# An antibody Fv against Sulfurivirga 7,8-dihydroneopterin aldolase

The binder covered a surface of Sulfurivirga 7,8-dihydroneopterin aldolase made of two helical stretches and their flanking loops. Nothing was measured in a lab: the structures and the outcomes were all computational predictions.

Target sequence: MQAQTPMDRIFIEQLEVKCIIGILPWEKQVPQPLRFDIELLLPLRAAGEENDLSKTVDYAEVAQRIESLLSTPHELIETVAEKVCHALLSTYPAVQQVHLRVHKPAAVQAARSVGVEIWRGR

Starting Fv: VH: EVQLVESGGGVVQPGRSLRLSCAASEFTKDNYSEHWVRQAPGKGLEWVALIRDHSGEKYYADSVKGRFTISRDNSKNTLYLQMNSLRAEDTAVYYCARYGFTLGVISYYFDVWGQGTTVTVSS VL: EIVMTQSPAFMSATPGDKVNISCKASQDIIEFLNWYQQKPGEAAIFIIQEAEILLPGISPRFSGSGYGTDFTLTINNIESEDAAYYFCLQNLIHQKTFGGGTKVEIK

The predicted pose of the binder on its target:
Amino acid sequence: MQAQTPMDRIFIEQLEVKCIIGILPWEKQVPQPLRFDIELLLPLRAAGEENDLSKTVDYAEVAQRIESLLSTPHELIETVAEKVCHALLSTYPAVQQVHLRVHKPAAVQAARSVGVEIWRGR
Amino acid sequence: EVQLVESGGGVVQPGRSLRLSCAASEFTKDNYSEHWVRQAPGKGLEWVALIRDHSGEKYYADSVKGRFTISRDNSKNTLYLQMNSLRAEDTAVYYCARYGFTLGVISYYFDVWGQGTTVTVSS
Amino acid sequence: EIVMTQSPAFMSATPGDKVNISCKASQDIIEFLNWYQQKPGEAAIFIIQEAEILLPGISPRFSGSGYGTDFTLTINNIESEDAAYYFCLQNLIHQKTFGGGTKVEIK
Repeated sequence: MQAQTPMDRIFIEQLEVKCIIGILPWEKQVPQPLRFDIELLLPLRAAGEENDLSKTVDYAEVAQRIESLLSTPHELIETVAEKVCHALLSTYPAVQQVHLRVHKPAAVQAARSVGVEIWRGR
Repeated sequence: EVQLVESGGGVVQPGRSLRLSCAASEFTKDNYSEHWVRQAPGKGLEWVALIRDHSGEKYYADSVKGRFTISRDNSKNTLYLQMNSLRAEDTAVYYCARYGFTLGVISYYFDVWGQGTTVTVSS
Repeated sequence: EIVMTQSPAFMSATPGDKVNISCKASQDIIEFLNWYQQKPGEAAIFIIQEAEILLPGISPRFSGSGYGTDFTLTINNIESEDAAYYFCLQNLIHQKTFGGGTKVEIK
């Protein structure tokens, strides 16, 4: 039954970033919100038992990384999702998997939100 | 505006130790990391170490791992670099720098450098 | 460790020239490349964030481009005050690495 135990994770819910996103002409001129649900799967026992911040992940830095990636225009949220996962896995070697949902709430007026959900790992 | 002043440099023999200090003129509430960067005579810049301001996470260049320790005394707003087992190749001007950001203002990091302190390791 | 290779190591320019400096990373660093300027006897100053973002107070004659492994700093209409060493820095992983530097001289 060992394979059934979920791995520990750090999470950030609904991180909002205003950015230029989309293929439509108006989208290239007007910032829209994207919202990110992020889970970083890594062992957290040592950080917790030792009160050792160096054995976990600085989630303020994670948020800044995402904000900075979106300071340039993007067309596809799929591209944003791939870049975010790539950056986080590269920056934080202890992270084994990133689970990411990218929400584009303004994309379809009749929908509460649309988006992509991906998992990337080593 | 924050000003950074390094001290503690000098001439030492190989195998000895030095401790560098970097005093900051004021606090900031922004998220930042503090860095040591060095420049050997006639050479380019080499990043040495960083410490995250609030979390205390530390990172080192491979060339100094196990020999150098970065630390901070928050009560004195002072950054330290303890340099042990010094080698001739550690000879350089050592700069401290702050590199920071404010969440929700995504346009840029900020960066402040000191004037440097000189370390010479020679027999 | 991510190795940063900068070229040329040295160049000479005339006022008004357009100058390009190349920086190449040993692996994909996305857009996490910064540019610094260092004048002789001074500490470096931060000029370009994340390949393309010009920092406040830096002349709009400076611009940056690139993605992945290949990056360029461009100085348009170069002036005598731009004589300096220019360095790239990878900022993807916490263990930072500088390029070897480019000395720019103005005739």

Binder residues are marked HC (heavy chain) or LC (light chain), and unmarked residues belong to the target. Numbering is sequential along each chain and follows no antibody scheme.

At the start, CDR-H2 sat beside the target loop carrying Asp58, while the light chain lay across the helices, touching Arg65, Leu69, Lys83 and His86, among others. Each round was built on the best design so far, the incumbent, and compared with it.

## The Asp58 loop and CDR-H3

Round 1 changed HC Glu57 to Arg in CDR-H2 and HC Val105 to Gly in CDR-H3. The glutamate had sat close to the like-charged Asp58, and the valine had no steady contact. In the prediction, the variant looked like a better binder than the starting design.

HC Arg57 formed a salt bridge with Asp58, lay against Leu53 and hydrogen-bonded to the Val57 backbone, while HC Gly105 only grazed Glu67. Turning repulsion into attraction was a plausible reason, though neither substitution was tested alone. Both were carried forward.

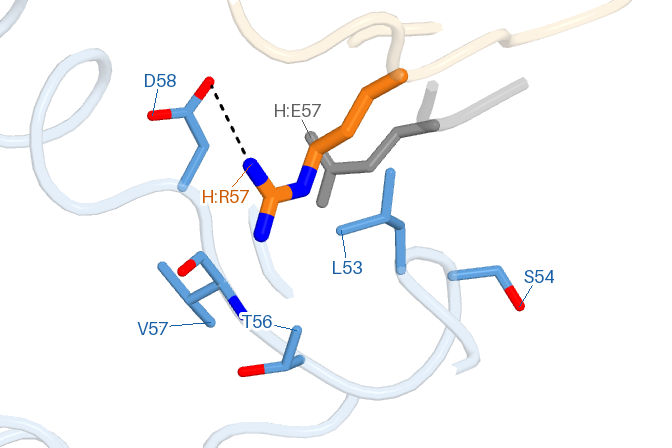
HC Glu57 to Arg beside Leu53, Val57 and Asp58, with the old side chain gray, the new one orange and target residues blue. Here and below, any dashes link polar atoms that lie close in one sampled model; the text counts only contacts that most of the models share.

Round 2 changed HC Ile106 to Gly and HC Ser107 to Ile, at CDR-H3 positions without steady target contacts. With these swapped in, predicted binding ended up about the same, and the incumbent stayed. The glycine brushed Ser71 and the new isoleucine found no partner. Nearby HC Leu103 and HC Gly104 reached Glu67, to no apparent net benefit.

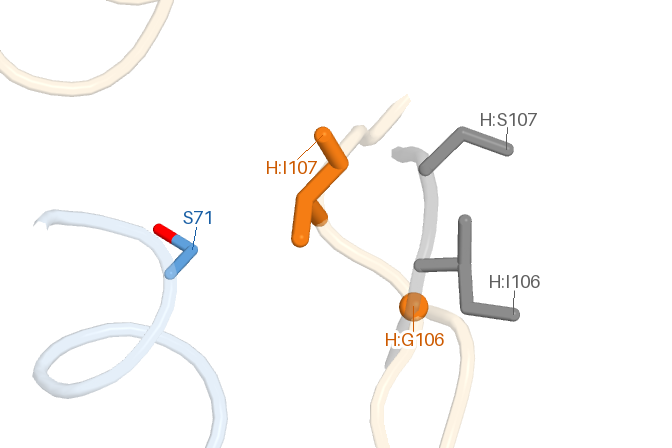
HC Ile106 to Gly and HC Ser107 to Ile, with target Ser71.

## The acidic patch and CDR-L3

Round 3 changed HC Asp53 to Ser and LC Ile93 to Thr. The aspartate had no lasting contact, while the isoleucine, in CDR-L3, had rested on Ser90. The pair left the modelled interaction essentially alone and was not kept. HC Ser53 stayed clear of the target and LC Thr93 only skimmed Arg65 and Ser90, suggesting that the lost packing was minor or offset elsewhere.

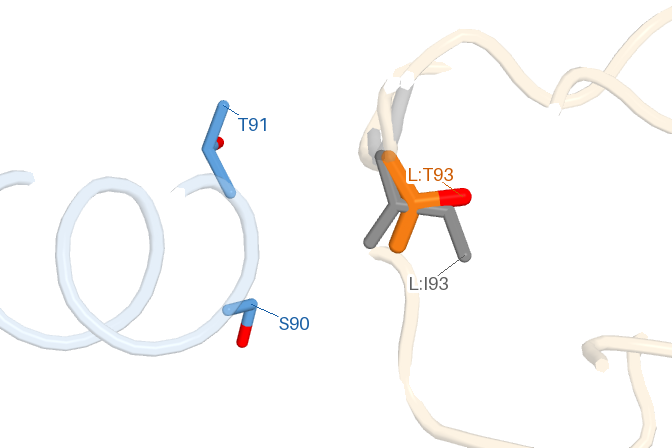
LC Ile93 to Thr, with target Ser90 and Thr91.

Round 4 changed HC Arg52 to Tyr and HC Tyr108 to Ile. The CDR-H2 arginine had a salt bridge to Asp58, packing against Glu61 and a hydrogen bond to Gln64; the CDR-H3 tyrosine had no steady contact. In predicted binding, this set underperformed the incumbent.

HC Tyr52 kept only the Glu61 packing, and HC Arg57 also lost its bridge to Asp58. Removing a positive charge beside two target carboxylates may have been the cost.

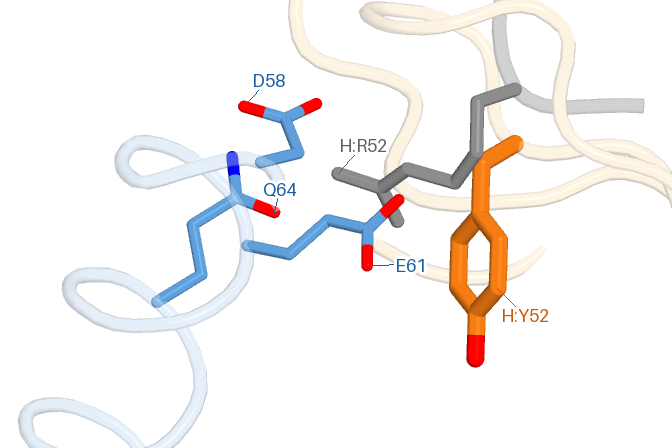
HC Arg52 to Tyr, with target Asp58, Glu61 and Gln64.

Round 5 paired HC Arg52 to Tyr with HC Asp53 to Ser, replacing the arginine that touched Asp58, Glu61 and Gln64 along with its unengaged neighbour. The variant was expected to bind more weakly than the incumbent. Again the tyrosine merely leaned on Glu61, although HC Arg57 gained a salt bridge there. Since HC Ser53 had been tolerated in round 3, losing HC Arg52 was the likelier cause.

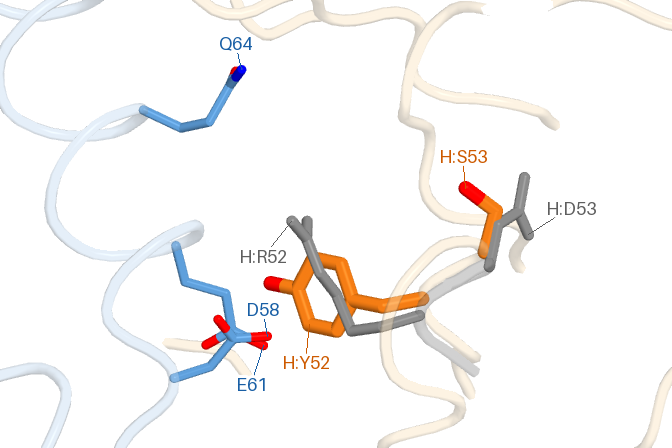
HC Arg52 to Tyr and HC Asp53 to Ser, with target Asp58, Glu61 and Gln64.

Round 6 changed HC Ser55 to Gly and LC Leu92 to Tyr. The serine had hydrogen-bonded to Asp58. The leucine had nestled against Ala87 and Ser90, with backbone hydrogen bonds to Arg65 and Thr91. As modelled, the variant looked like a far worse binder than the incumbent.

It could not be placed reliably on the target, so no contacts explained the drop. Crowding by the ring and loss of the serine hydroxyl were both possibilities.

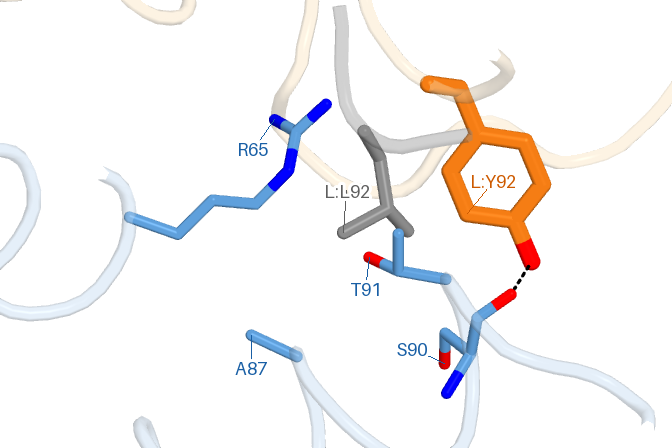
LC Leu92 to Tyr, with target Arg65, Ala87, Ser90 and Thr91.

Round 7 changed HC Arg57 to Lys and LC Ile30 to Phe. The arginine had held Leu53, Val57 and Asp58, and the CDR-L1 isoleucine had lain against Lys83, His86 and Ala87. With these in place, the Fv ended up a far weaker predicted binder. No trustworthy arrangement of the complex emerged. Lysine may have lacked arginine's hydrogen-bonding reach, or phenylalanine may have been too bulky against the helix.

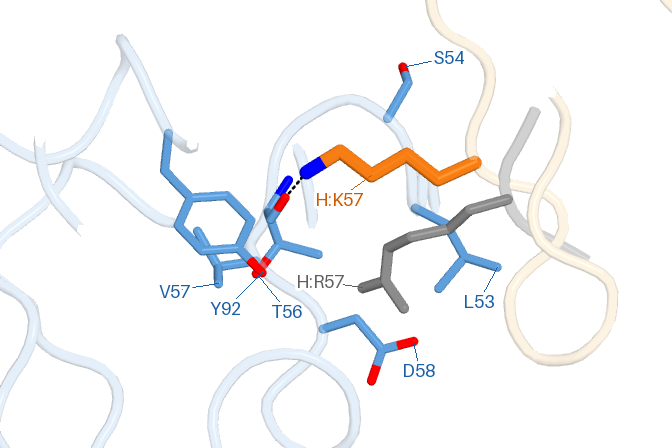
HC Arg57 to Lys, with target Leu53, Val57, Asp58 and Tyr92.

Round 8 changed HC Gly56 to Lys and LC His94 to Phe. The glycine had no steady contact, while the histidine had hydrogen-bonded to Glu61 and packed against it and Tyr92. The pair greatly weakened the computed interaction.

LC Phe94 touched Glu61, Thr91 and Tyr92 but could not supply the hydrogen bond. HC Lys56 found no partner, and HC Arg52 and HC Ser55 lost their bonds to Asp58. A nonpolar ring beside a carboxylate or a distorted CDR-H2 could have been responsible.

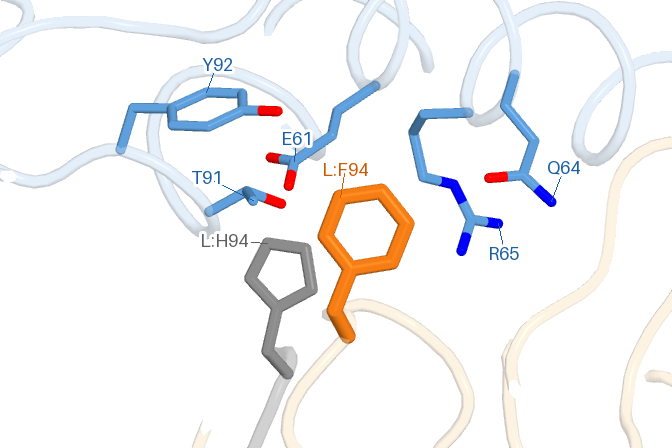
LC His94 to Phe near target Glu61, Thr91 and Tyr92, with the old binder laid onto the new pose.

## The Thr72 loop and the Lys83 helix

Round 9, still built on the round 1 design, changed HC Ser107 to Ile and LC Ile53 to Tyr. The serine had no steady contact, and the CDR-L2 isoleucine had touched Thr72. This set outperformed the incumbent in predicted binding, and both substitutions were carried forward.

LC Tyr53 covered Pro73 as well as Thr72, while HC Ile107 stayed off the target. CDR-L1 gained packing against Lys83 and Ala87, and HC Arg52 now bridged to Glu61 instead of Asp58. Aromatic rings sit well on proline, a plausible source of the gain, though an indirect effect of HC Ile107 was not excluded.

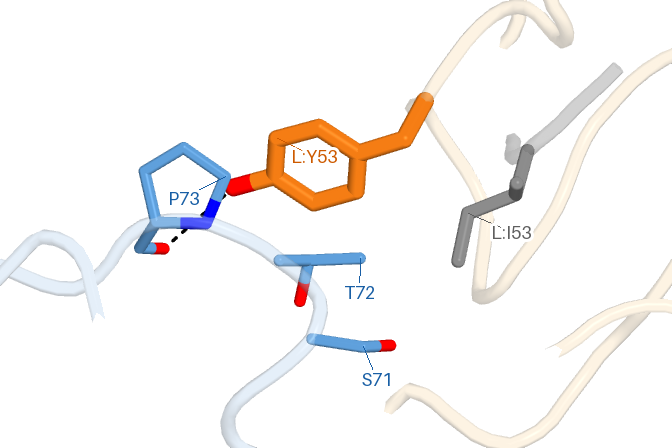
LC Ile53 to Tyr, with target Ser71, Thr72 and Pro73.

Round 10 changed HC Arg52 to Tyr and LC Glu31 to Asp. The arginine had bonded to Glu61 and Gln64, and the glutamate had both packed and paired with Lys83. Weaker binding than the new incumbent's was expected of this variant.

The shorter LC Asp31 kept the salt bridge without the packing. HC Tyr52 again only rested on Glu61, and HC Arg57 let go of Asp58. All three pairings with this tyrosine had fallen behind, which pointed to a preference for arginine.

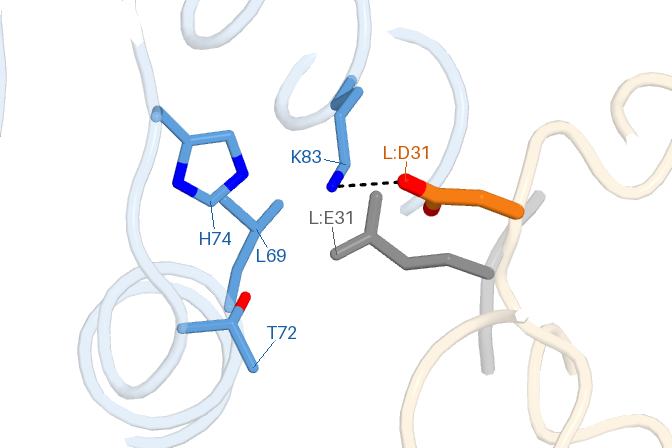
LC Glu31 to Asp, with target Leu69, Thr72, His74 and Lys83.

## The Glu61 to Ser71 helix and its surroundings

Round 11 changed HC Arg57 to Asn and HC Tyr99 to Asp. The arginine had engaged Leu53 and Asp58, and the CDR-H3 tyrosine had hydrogen-bonded to Ser68. The predicted variant looked like a much worse binder than the incumbent. HC Asn57 retained only packing against Leu53, and HC Asp99 made no steady contact. Both side chains were probably too short, and asparagine offered Asp58 no positive charge.

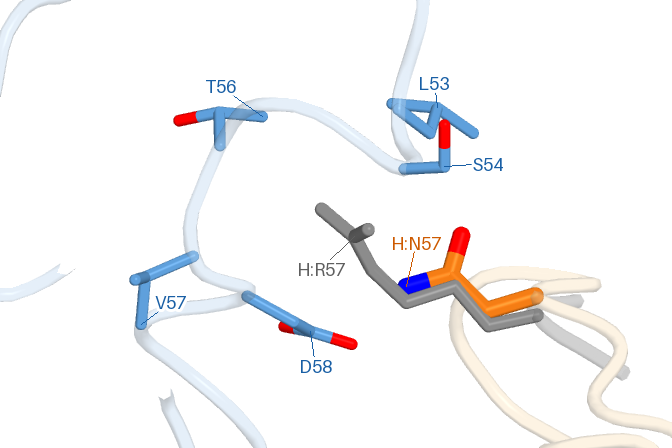
HC Arg57 to Asn, with target Leu53, Val57 and Asp58.

Round 12 changed HC Tyr108 to Ile and LC Ile93 to Thr. The tyrosine had no lasting contact, and the isoleucine had only grazed Arg65, Ser90 and Thr91. With both swapped in, the Fv ended up a weaker binder in the prediction. HC Ile108 remained unengaged and LC Thr93 brushed Ser90, so the contacts did not explain the loss.

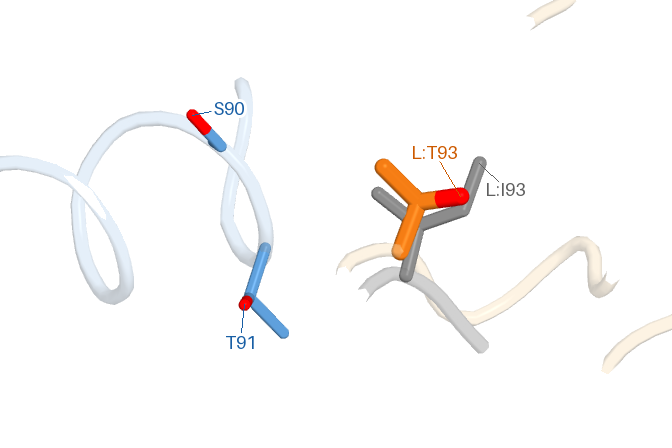
LC Ile93 to Thr beside target Ser90 and Thr91.

Round 13 changed HC Tyr32 to Trp and LC Asn91 to Asp. The CDR-H1 tyrosine had lain against Gln64 and hydrogen-bonded to Glu67, and the asparagine had a backbone hydrogen bond to Arg65. The pair left predicted binding about where it was, so the incumbent stayed.

HC Trp32 exchanged the Glu67 bond for packing against Glu61, perhaps an even trade. LC Asp91 preserved the backbone bond, which needed no particular side chain.

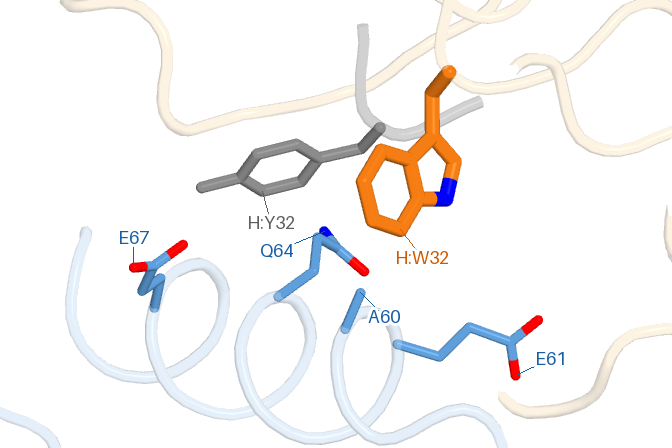
HC Tyr32 to Trp, with target Ala60, Glu61, Gln64 and Glu67.

Round 14 changed LC Tyr53 to Arg and LC Leu92 to Ile. The tyrosine had covered Thr72 and Pro73, and the leucine had contacted Arg65, Ala87, Ser90 and Thr91. In computed binding, this set fell far short of the incumbent.

LC Arg53 moved to Ser71, while LC Ile92 lost the Ala87 packing and the backbone bond to Arg65. Uncovering the proline and placing a branch next to the CDR-L3 backbone could each have contributed.

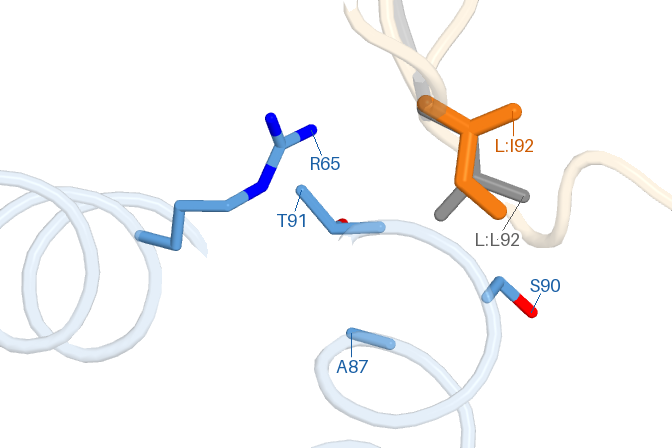
LC Leu92 to Ile, with target Arg65, Ala87, Ser90 and Thr91.

## CDR-H2 along the Leu53 to Asp58 loop

Round 15 changed HC Arg57 to Lys and LC Glu31 to Asp, whose original side chains had salt bridges to Asp58 and Lys83 respectively. The variant was expected to bind less tightly than the incumbent. LC Asp31 kept its bridge, but HC Lys57 left Leu53 and Asp58 and only skimmed Ser54. Both substitutions preserved charge, so side-chain length and shape probably mattered too.

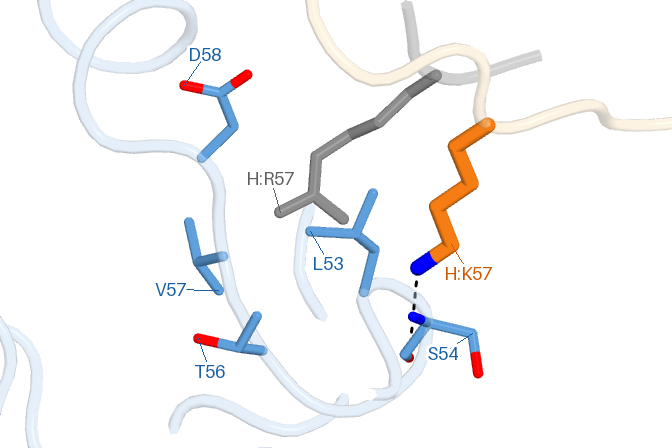
HC Arg57 to Lys, with target Leu53, Ser54 and Asp58.

Round 16 changed HC Ser55 to Asp and HC Arg57 to Asn. Both old residues had bonded to Asp58, and the arginine had also held Leu53. In the model, this looked like a far worse binder than the incumbent. Its placement was too uncertain to give contacts. Adding an acid and removing a base beside Asp58 may have made the two loops repel.

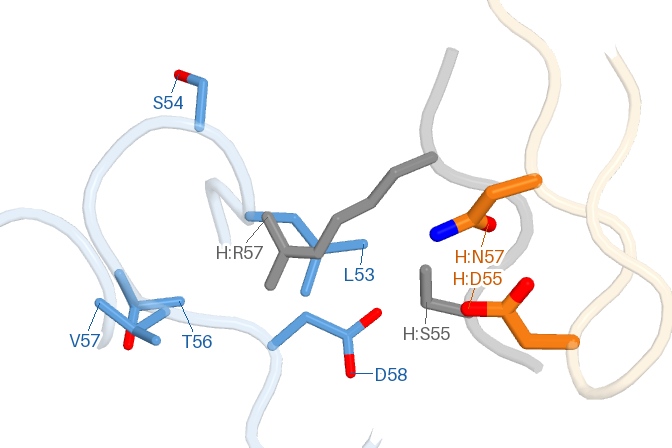
HC Ser55 to Asp and HC Arg57 to Asn, with target Leu53, Val57 and Asp58.

## The whole interface

The best design overall came from round 9. It carried HC Glu57 to Arg, HC Val105 to Gly, HC Ser107 to Ile and LC Ile53 to Tyr. It was predicted to bind far better than the start, with moderate confidence in the modelled interface.

Final Fv: VH: EVQLVESGGGVVQPGRSLRLSCAASEFTKDNYSEHWVRQAPGKGLEWVALIRDHSGRKYYADSVKGRFTISRDNSKNTLYLQMNSLRAEDTAVYYCARYGFTLGGIIYYFDVWGQGTTVTVSS VL: EIVMTQSPAFMSATPGDKVNISCKASQDIIEFLNWYQQKPGEAAIFIIQEAEYLLPGISPRFSGSGYGTDFTLTINNIESEDAAYYFCLQNLIHQKTFGGGTKVEIK

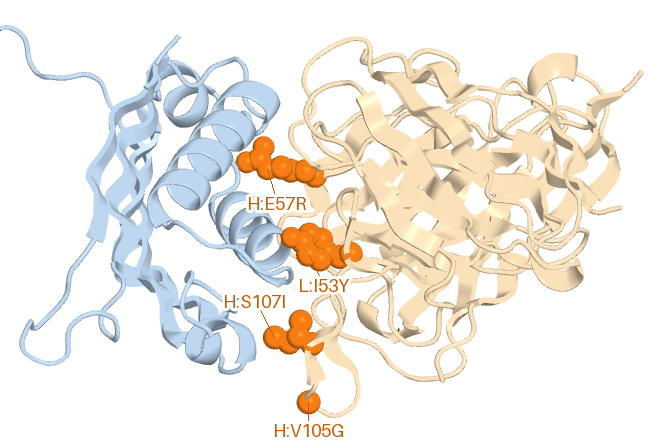
The final complex, with the target pale blue, the binder pale orange and the side chains that differ from the start as orange spheres.

The predictions favored positive charge and hydrogen-bond donors facing Asp58 and Glu61: arginine at HC 52 and HC 57, supported by HC Ser55 and LC His94. Elsewhere they favored a close fit, with LC Tyr53 over Thr72 and Pro73, LC Leu92 and LC Ile30 against Ala87, LC Glu31 reaching Lys83 and HC Tyr99 reaching Ser68. Because substitutions came in pairs, each positional preference remained an inference.

The predictions disfavored variants that removed either CDR-H2 arginine, even for lysine at HC 57, or that put an acid beside Asp58. The same held for variants with bulky rings at LC 30 or LC 92, isoleucine at LC 92 or phenylalanine at LC 94. On this surface, they favored complementary charge delivered by side chains whose length and shape also let them pack and hydrogen-bond.